Client: The target is the MPN domain of UPF0758 protein Rcas_0037 from Roseiflexus castenholzii.

Target sequence: QIRSPTDAAQLMQIEMSHLDQEQLRAICLDTKNRVQKIQTVYVGSLNASMVRIGEVFKEAIRLNSASIIVVHNHPSGDPTPSPEDIVVTRQMIEAGRLLDIDVLDHLVIGNGRFVSMRERGLA

Starting antibody Fv: VH: EVQLVESGGGLVQPGGSLRLSCAASGFTFSIYRMNWVRQAPGKGLEWVGQIRNKAKSYTTHYAESVKGRFTISRDDSKNSLYLQMNSLKTEDTAVYYCAREETIYPGLDYWGQGTTVTVSS VL: DIVMTQTPLSLSVTPGQPASISCKSSQSFEDYYSQGKLNWVLQKPGQSPQRLIYEVSKRSSGVPDRFSGSGSGTDFTLKISRVEAEDVGVYYCMQSLIVFTFGQGTKLEIK

Structure prediction before any mutation:
Amino acid sequence: QIRSPTDAAQLMQIEMSHLDQEQLRAICLDTKNRVQKIQTVYVGSLNASMVRIGEVFKEAIRLNSASIIVVHNHPSGDPTPSPEDIVVTRQMIEAGRLLDIDVLDHLVIGNGRFVSMRERGLA
Amino acid sequence: EVQLVESGGGLVQPGGSLRLSCAASGFTFSIYRMNWVRQAPGKGLEWVGQIRNKAKSYTTHYAESVKGRFTISRDDSKNSLYLQMNSLKTEDTAVYYCAREETIYPGLDYWGQGTTVTVSS
Amino acid sequence: DIVMTQTPLSLSVTPGQPASISCKSSQSFEDYYSQGKLNWVLQKPGQSPQRLIYEVSKRSSGVPDRFSGSGSGTDFTLKISRVEAEDVGVYYCMQSLIVFTFGQGTKLEIK
Repeated sequence: QIRSPTDAAQLMQIEMSHLDQEQLRAICLDTKNRVQKIQTVYVGSLNASMVRIGEVFKEAIRLNSASIIVVHNHPSGDPTPSPEDIVVTRQMIEAGRLLDIDVLDHLVIGNGRFVSMRERGLA
Repeated sequence: EVQLVESGGGLVQPGGSLRLSCAASGFTFSIYRMNWVRQAPGKGLEWVGQIRNKAKSYTTHYAESVKGRFTISRDDSKNSLYLQMNSLKTEDTAVYYCAREETIYPGLDYWGQGTTVTVSS
Repeated sequence: DIVMTQTPLSLSVTPGQPASISCKSSQSFEDYYSQGKLNWVLQKPGQSPQRLIYEVSKRSSGVPDRFSGSGSGTDFTLKISRVEAEDVGVYYCMQSLIVFTFGQGTKLEIK
């Protein structure tokens, strides 16, 4: 069960903090914020033209998820969101409105640290 | 600008039926969850029910006090929300408001002017 | 259902003085992704309700900065730092965790 950004970050930190490429993953959640599936959506530098919105929500639609949390890593170890991270976040939130699937947060995973877009007021 | 306009209120006897409408404009109606809220004379606000959008198959939820008697529907092609009220009771007497549900931070961000329903013998 | 309990139910305030309204929930909003599910709604005399505060502490557009919301868990507060004549009306807290439930309302009047 995911109750906070820290819970989501702890779930993902071991696998993602040391990756040599950026990956974007979606944590699909039920109505009680229990993890239904963690889907790797995209591997490579994150930008709005490369992220396929349909792939972000694909498993959430199949599972009839209530919500998702989006997570990606910065191989540099610095979790500071880039301008592209912010643009992609807003696009995913807009798509969630259409699909009635809440995008609860977008986390950026660094080396031992993370940033929550929601905590920063960026989402 | 966002506008919500309720209509269809009136005087009805106990046991009767009435249909309320809410005309929406100024936003993309089809993507928003929509709600009905009522206020009995001299009383506070009471949530009546919700309808989801097409992606959630227009699923509805109701307050226990109206479940089985009231039905919420919507017609996205007409930007319209409806409340069918059957088996009306005197305690259903209220002003009925149409309210839009914000998508990111759930809550009721825009409200209509209300339409008055009076149930009395 | 989540029950929202407001205190006081009625408040009479001299213009320029502060006001404080308490809202207590029967269910805790302690999880981070649930903690922002508290709203305040104002209904001025003869008007439709309007959203005042969302996400516990965020002011809706056009709401003066003399209004502030705070709280966590089960206990939430709306404060008005200096009450003005236009603030007269009924204030409702509203939970948005499981659909919606309103508190009983607090009527604010000017002395």

Consultant: Every structure and binding effect discussed here is a computed prediction, and none is an experimental finding.

Client: Numbering sequentially along the heavy chain (HC) and light chain (LC), the first trial is HC Thr103→Gln, in CDR-H3. How does it fare?

Consultant: It is computed to be unfavorable. Neither version has a reliable pose on the target, so contacts cannot say why. The starting design remains the parent, the best design so far, on which the next edit is made.

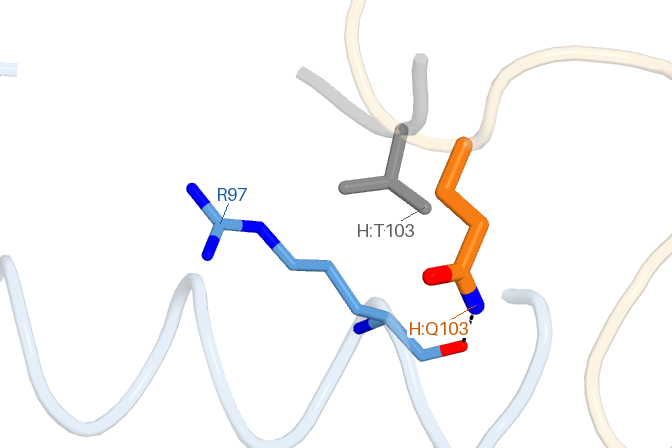
HC Thr103→Gln is shown with target Arg97, with the old side chain in gray, the new one in orange and the target in blue. Each close-up shows one of several predicted models, with close polar atoms joined by dashes; the text follows the consensus of the predictions, so the two can differ.

Client: What about HC Arg33→Gln in CDR-H1 and HC Lys56→Arg in CDR-H2, with LC Tyr32→Val and Tyr33→His in CDR-L1?

Consultant: Together they are predicted to destabilize the complex, and the parent stays. The pose is still uncertain, and no one edit can be blamed.

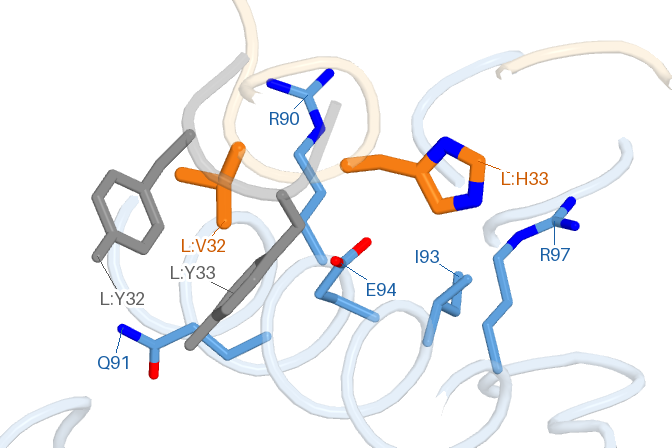
LC Tyr33→His and Tyr32→Val appear with target Arg90, Ile93, Glu94 and Arg97, with the old binder laid onto the new pose.

Client: And LC Tyr33→Arg alone?

Consultant: That is also computed to be unfavorable, so the tyrosine is kept. An aromatic ring gives way to a flexible, positive side chain, but there is no trustworthy pose in which to interpret the swap.

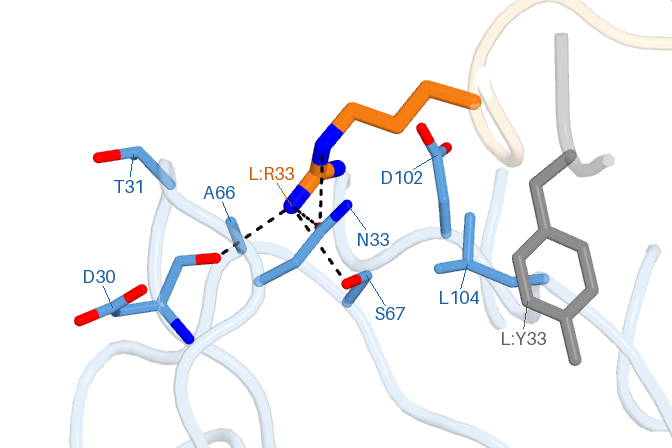
LC Tyr33→Arg is drawn with target Asp30, Asn33, Asp102 and Leu104, with the old binder overlaid on the new pose.

Client: What does LC Asp31→Gly do in the same loop?

Consultant: It is predicted to stabilize the complex greatly, and this design becomes the parent. The antibody now takes a definite pose, although LC Gly31 only grazes target Arg3. The benefit is therefore probably indirect: glycine has no side chain and allows unusual backbone angles, which may let CDR-L1 settle against the target.

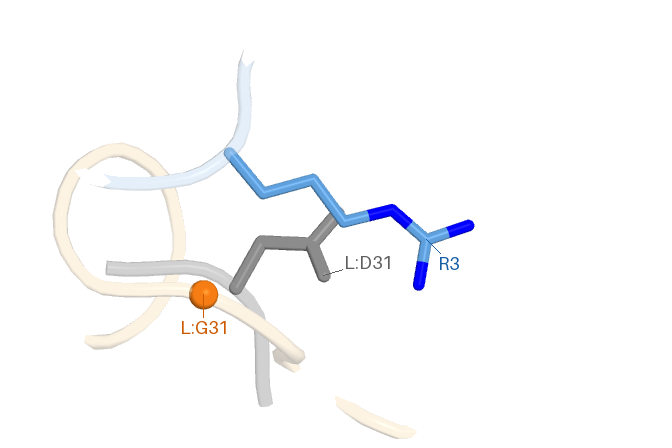
LC Asp31→Gly is shown beside target Arg3.

Client: The next trial combines HC Tyr32→Asn, Thr103→Gln and Tyr105→Pro with LC Glu30→Asp. What happens?

Consultant: The set is computed to be favorable, and all four edits carry forward. HC Gln103 reaches further than threonine, lying against target Arg97 and Asp102 and hydrogen bonding to Asp102 and the backbone of Gly96 and Arg97. HC Asn32 gives up the tyrosine's contact with Arg97, and HC Pro105 loses faint contacts with target Arg118 and Ala123. LC Asp30 preserves the salt bridge to target Arg3.

Elsewhere, LC Glu55 gains a salt bridge to Arg118, while HC Ile104 leaves target Ile93 and Arg97. The gain cannot be assigned to any single edit.

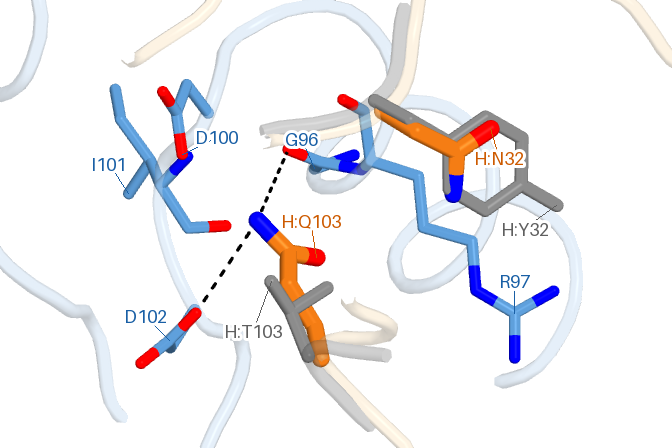
HC Thr103→Gln and Tyr32→Asn appear with target Gly96, Arg97, Asp100 and Asp102.

Client: What if one of those is reversed, with HC Gln103→Thr?

Consultant: Predicted stability is essentially unchanged, and the parent keeps glutamine. Threonine loses the hydrogen bonds and merely brushes target Arg97 and Asp102. The salt bridge from LC Glu55 to target Arg118 disappears too. Those contacts look attractive but seem to add little, so glutamine is unlikely to explain the previous gain by itself.

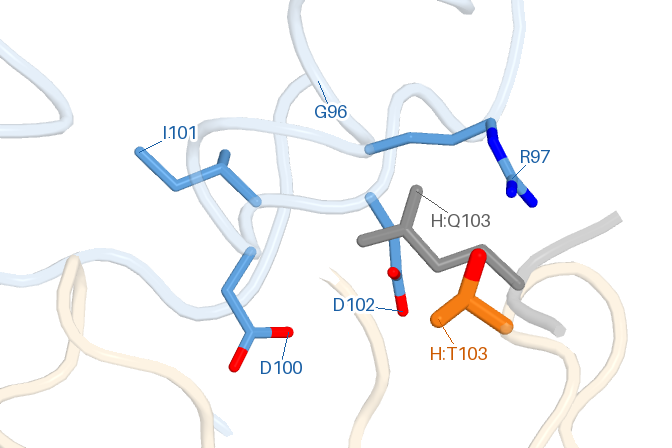
HC Gln103→Thr is drawn with target Gly96, Arg97, Asp100 and Asp102.

Client: How about HC Lys56→Asn, in CDR-H2?

Consultant: It is predicted to destabilize the complex severely, so lysine stays. Both residues hydrogen bond to the backbone of target Ser65 and Asp100, but asparagine no longer rests against Asn64 and Asp100. HC Asn53 and Gln103 also lose bonds to the target backbone. Lysine's length and positive charge plausibly suit the loop carrying the acidic Asp100.

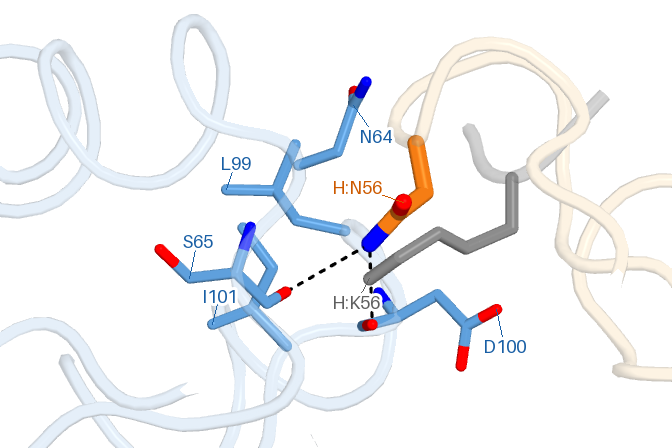
HC Lys56→Asn is shown among target Asn64, Ser65, Leu99 and Asp100.

Client: What comes of HC Arg33→Lys and Ala55→Arg, together with LC Gly31→Asn and Tyr33→Val?

Consultant: This combination is computed to be highly unfavorable and is dropped. It has no dependable pose. In the parent, HC Arg33 forms salt bridges with target Asp100 and Asp102, and HC Ala55 sits against Leu99. LC Tyr33 nestles among target Arg3, Ser4, Pro5, Ile69 and Leu104 and hydrogen bonds to Asp105. Valine lacks that ring and hydroxyl, but the loop's glycine is lost as well, so the cause is unresolved.

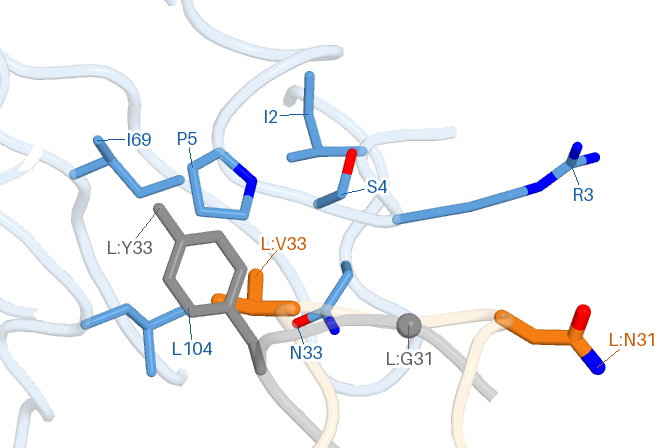
LC Tyr33→Val and Gly31→Asn appear with target Arg3, Pro5, Ile69 and Leu104.

Client: And LC Gly31→Arg by itself?

Consultant: The edit is predicted to destabilize the complex sharply, and glycine is retained. A glancing contact with target Arg3 gives way to an uncertain pose for the whole antibody. Repulsion from Arg3 could contribute, but the negative aspartate also fared poorly here, so bulk or backbone shape is the likelier explanation.

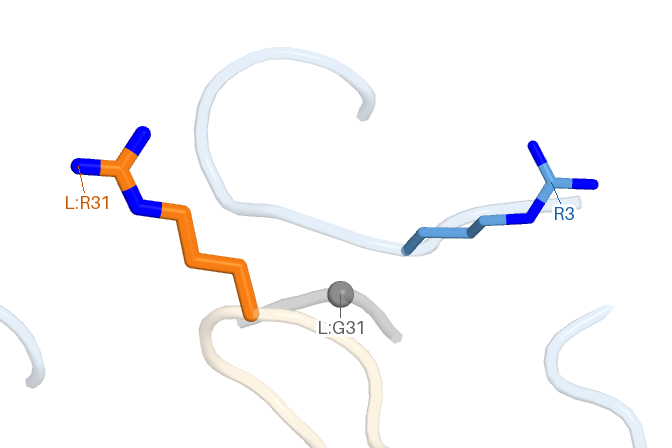
LC Gly31→Arg is drawn with target Arg3.

Client: Further along CDR-L1, what about LC Gly36→Met?

Consultant: It is predicted to stabilize the complex and joins the parent. Glycine has no lasting contact here, whereas methionine lies against Arg118 on a target helix. Its flexible, nonpolar side chain probably suits the hydrocarbon stretch of that arginine. HC Ile104 also regains target Ile93, and LC Asp30 settles against Arg3. HC Lys56 loses its contacts with target Asn64 and Ser65, which suggests those are dispensable.

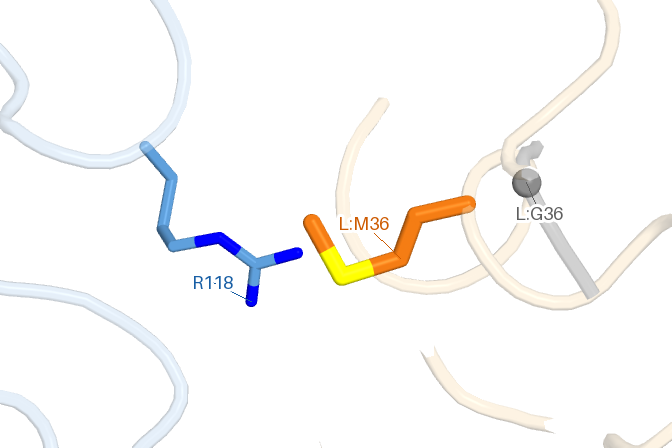
LC Gly36→Met is shown beside target Arg118.

Client: How do HC Asn53→His and Pro105→Trp fare with LC Asp30→Gln and Tyr32→Lys?

Consultant: They are computed to be strongly unfavorable, leaving the parent in place. LC Lys32 keeps the backbone bond to target Arg3 and contact with Pro5, but loses the tyrosine's hold on Ser4, Arg118 and Glu119. Neutral LC Gln30 cannot form the salt bridge to Arg3. HC His53 drops a bond to the backbone of target Leu98, HC Trp105 hardly reaches Arg118, and HC Glu102 loses its salt bridge to Arg97. Any of these changes may contribute.

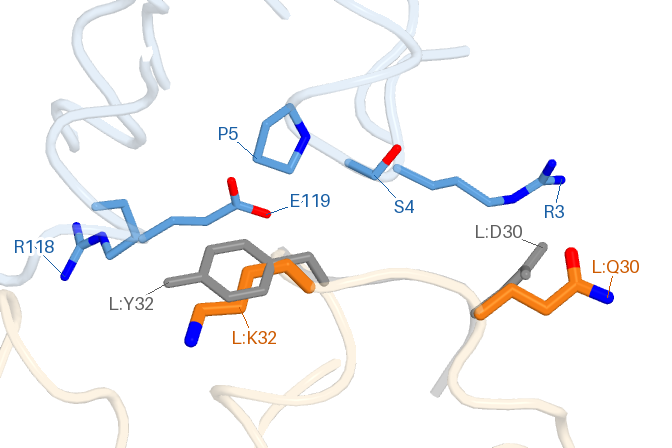
LC Tyr32→Lys and Asp30→Gln appear with target Arg3, Ser4, Pro5, Arg118 and Glu119.

Client: What about HC Ile31→Tyr, Asn53→Tyr and Ala55→Met, plus LC Tyr32→His?

Consultant: That set is predicted to destabilize the complex greatly, and none of it is kept. LC His32 retains much of the tyrosine's packing, but loses target Arg118 and the bond to Glu119's backbone. HC Tyr31 touches target Leu98 but no longer Arg97, HC Tyr53 loses the bond to Leu98, and HC Met55 still meets Leu99. Three larger side chains may crowd this target helix, though their effect cannot be separated from the histidine's.

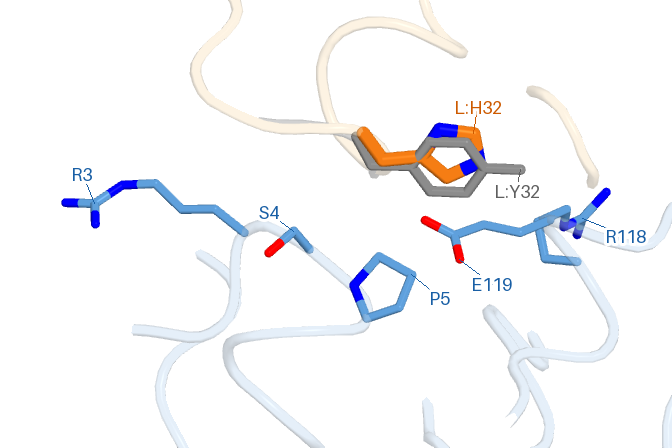
LC Tyr32→His is drawn with target Arg3, Ser4, Pro5, Arg118 and Glu119.

Client: What does LC Gly31→Asp do in this parent?

Consultant: It is computed to be very unfavorable, so glycine stays. Aspartate makes fuller contact with target Arg3, but its neighbor LC Asp30 loses both its packing and its salt bridge there, and LC Tyr33 loses target Ile2. A side chain at this position seems to disturb the rest of the loop.

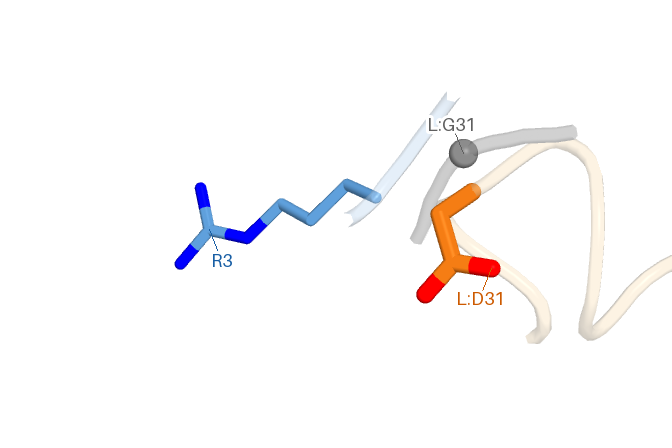
LC Gly31→Asp is shown with target Arg3.

Client: And HC Ile104→Asn, in CDR-H3?

Consultant: The computed effect is about neutral, and the parent keeps isoleucine. Nonpolar contact with target Ile93 and Arg118 is exchanged for contact with Asp102 and hydrogen bonds to Arg118 and the backbone of Val103. LC Tyr32 loses its bond to target Glu119. The gains and losses appear to balance.

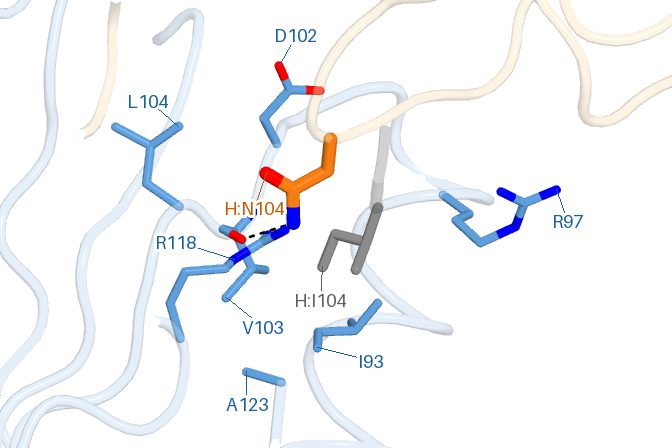
HC Ile104→Asn appears among target Ile93, Asp102, Val103 and Arg118.

Client: What happens with HC Lys56→Asn, Gln103→Glu and Ile104→Leu, along with LC Val99→Ile in CDR-L3?

Consultant: The group is predicted to destabilize the complex heavily and is not adopted. HC Glu103 brings a negative charge close to target Asp100 and Asp102, while HC Asn56, though still touching Asp100, removes a positive one. HC Leu104 keeps target Arg118 but loses Ile93, and LC residue 99 has no persistent contact either way. Repulsion is plausible, but HC Lys56→Asn was already very costly alone.

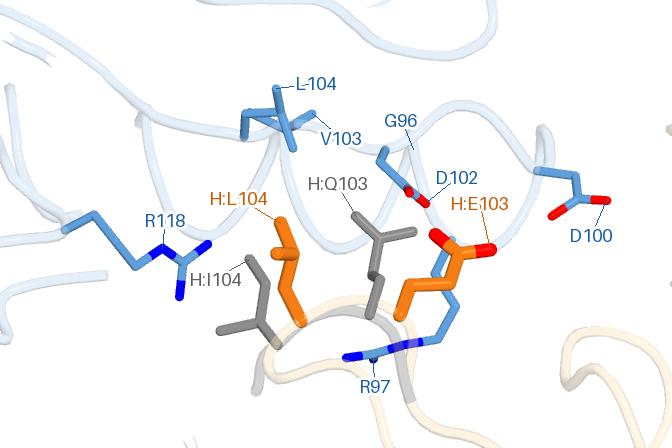
HC Gln103→Glu and Ile104→Leu are drawn with target Arg97, Asp100, Asp102 and Arg118.

Client: Which design ranks best overall?

Consultant: The one from the LC Gly36→Met trial, which is computed to be far more favorable than the start and has a confidently predicted interface. It carries HC Tyr32→Asn, Thr103→Gln and Tyr105→Pro, with LC Glu30→Asp, Asp31→Gly and Gly36→Met.

Its sequence: VH: EVQLVESGGGLVQPGGSLRLSCAASGFTFSINRMNWVRQAPGKGLEWVGQIRNKAKSYTTHYAESVKGRFTISRDDSKNSLYLQMNSLKTEDTAVYYCAREEQIPPGLDYWGQGTTVTVSS VL: DIVMTQTPLSLSVTPGQPASISCKSSQSFDGYYSQMKLNWVLQKPGQSPQRLIYEVSKRSSGVPDRFSGSGSGTDFTLKISRVEAEDVGVYYCMQSLIVFTFGQGTKLEIK

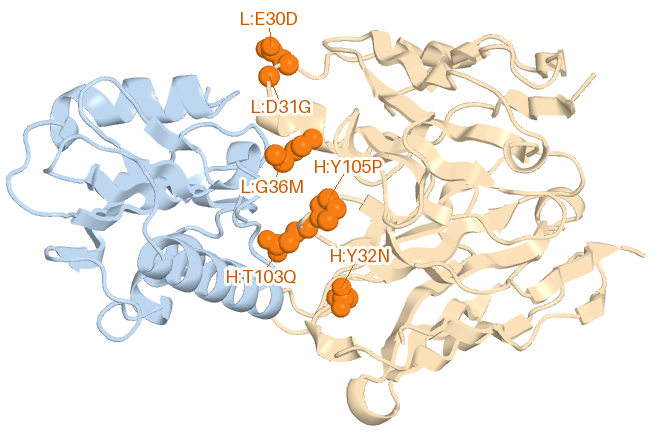
The whole complex is shown with the target in pale blue, the binder in pale orange and the side chains that differ from the start as orange spheres.

Client: So what does this target want from a binder?

Consultant: The predictions favor two main contact areas. In CDR-L1, they favor an acidic LC residue 30 for target Arg3, glycine at LC 31, and methionine at LC 36 against target Arg118. Tyrosines at LC 32 and 33 pair with the backbone of Arg3 and spread their rings over the surface around target Pro5, although LC Tyr32 is only ever replaced alongside other edits.

On the heavy chain, they favor positive side chains around target Asp100 and Asp102, supplied by HC Arg33, Arg52 and Lys56, with only the lysine tested alone. Next to these, HC Ile31, Asn53, Ala55 and Glu102 meet the target helix from Arg97 to Leu99 through nonpolar contact, hydrogen bonds and a salt bridge. In that setting, HC 103 accepts glutamine or threonine, and HC 104 isoleucine or asparagine.

The predictions argue against a side chain at LC 31 and a short, neutral residue at HC 56. Less directly, they also argue against giving up either CDR-L1 tyrosine or placing a negative charge beside target Asp100 and Asp102.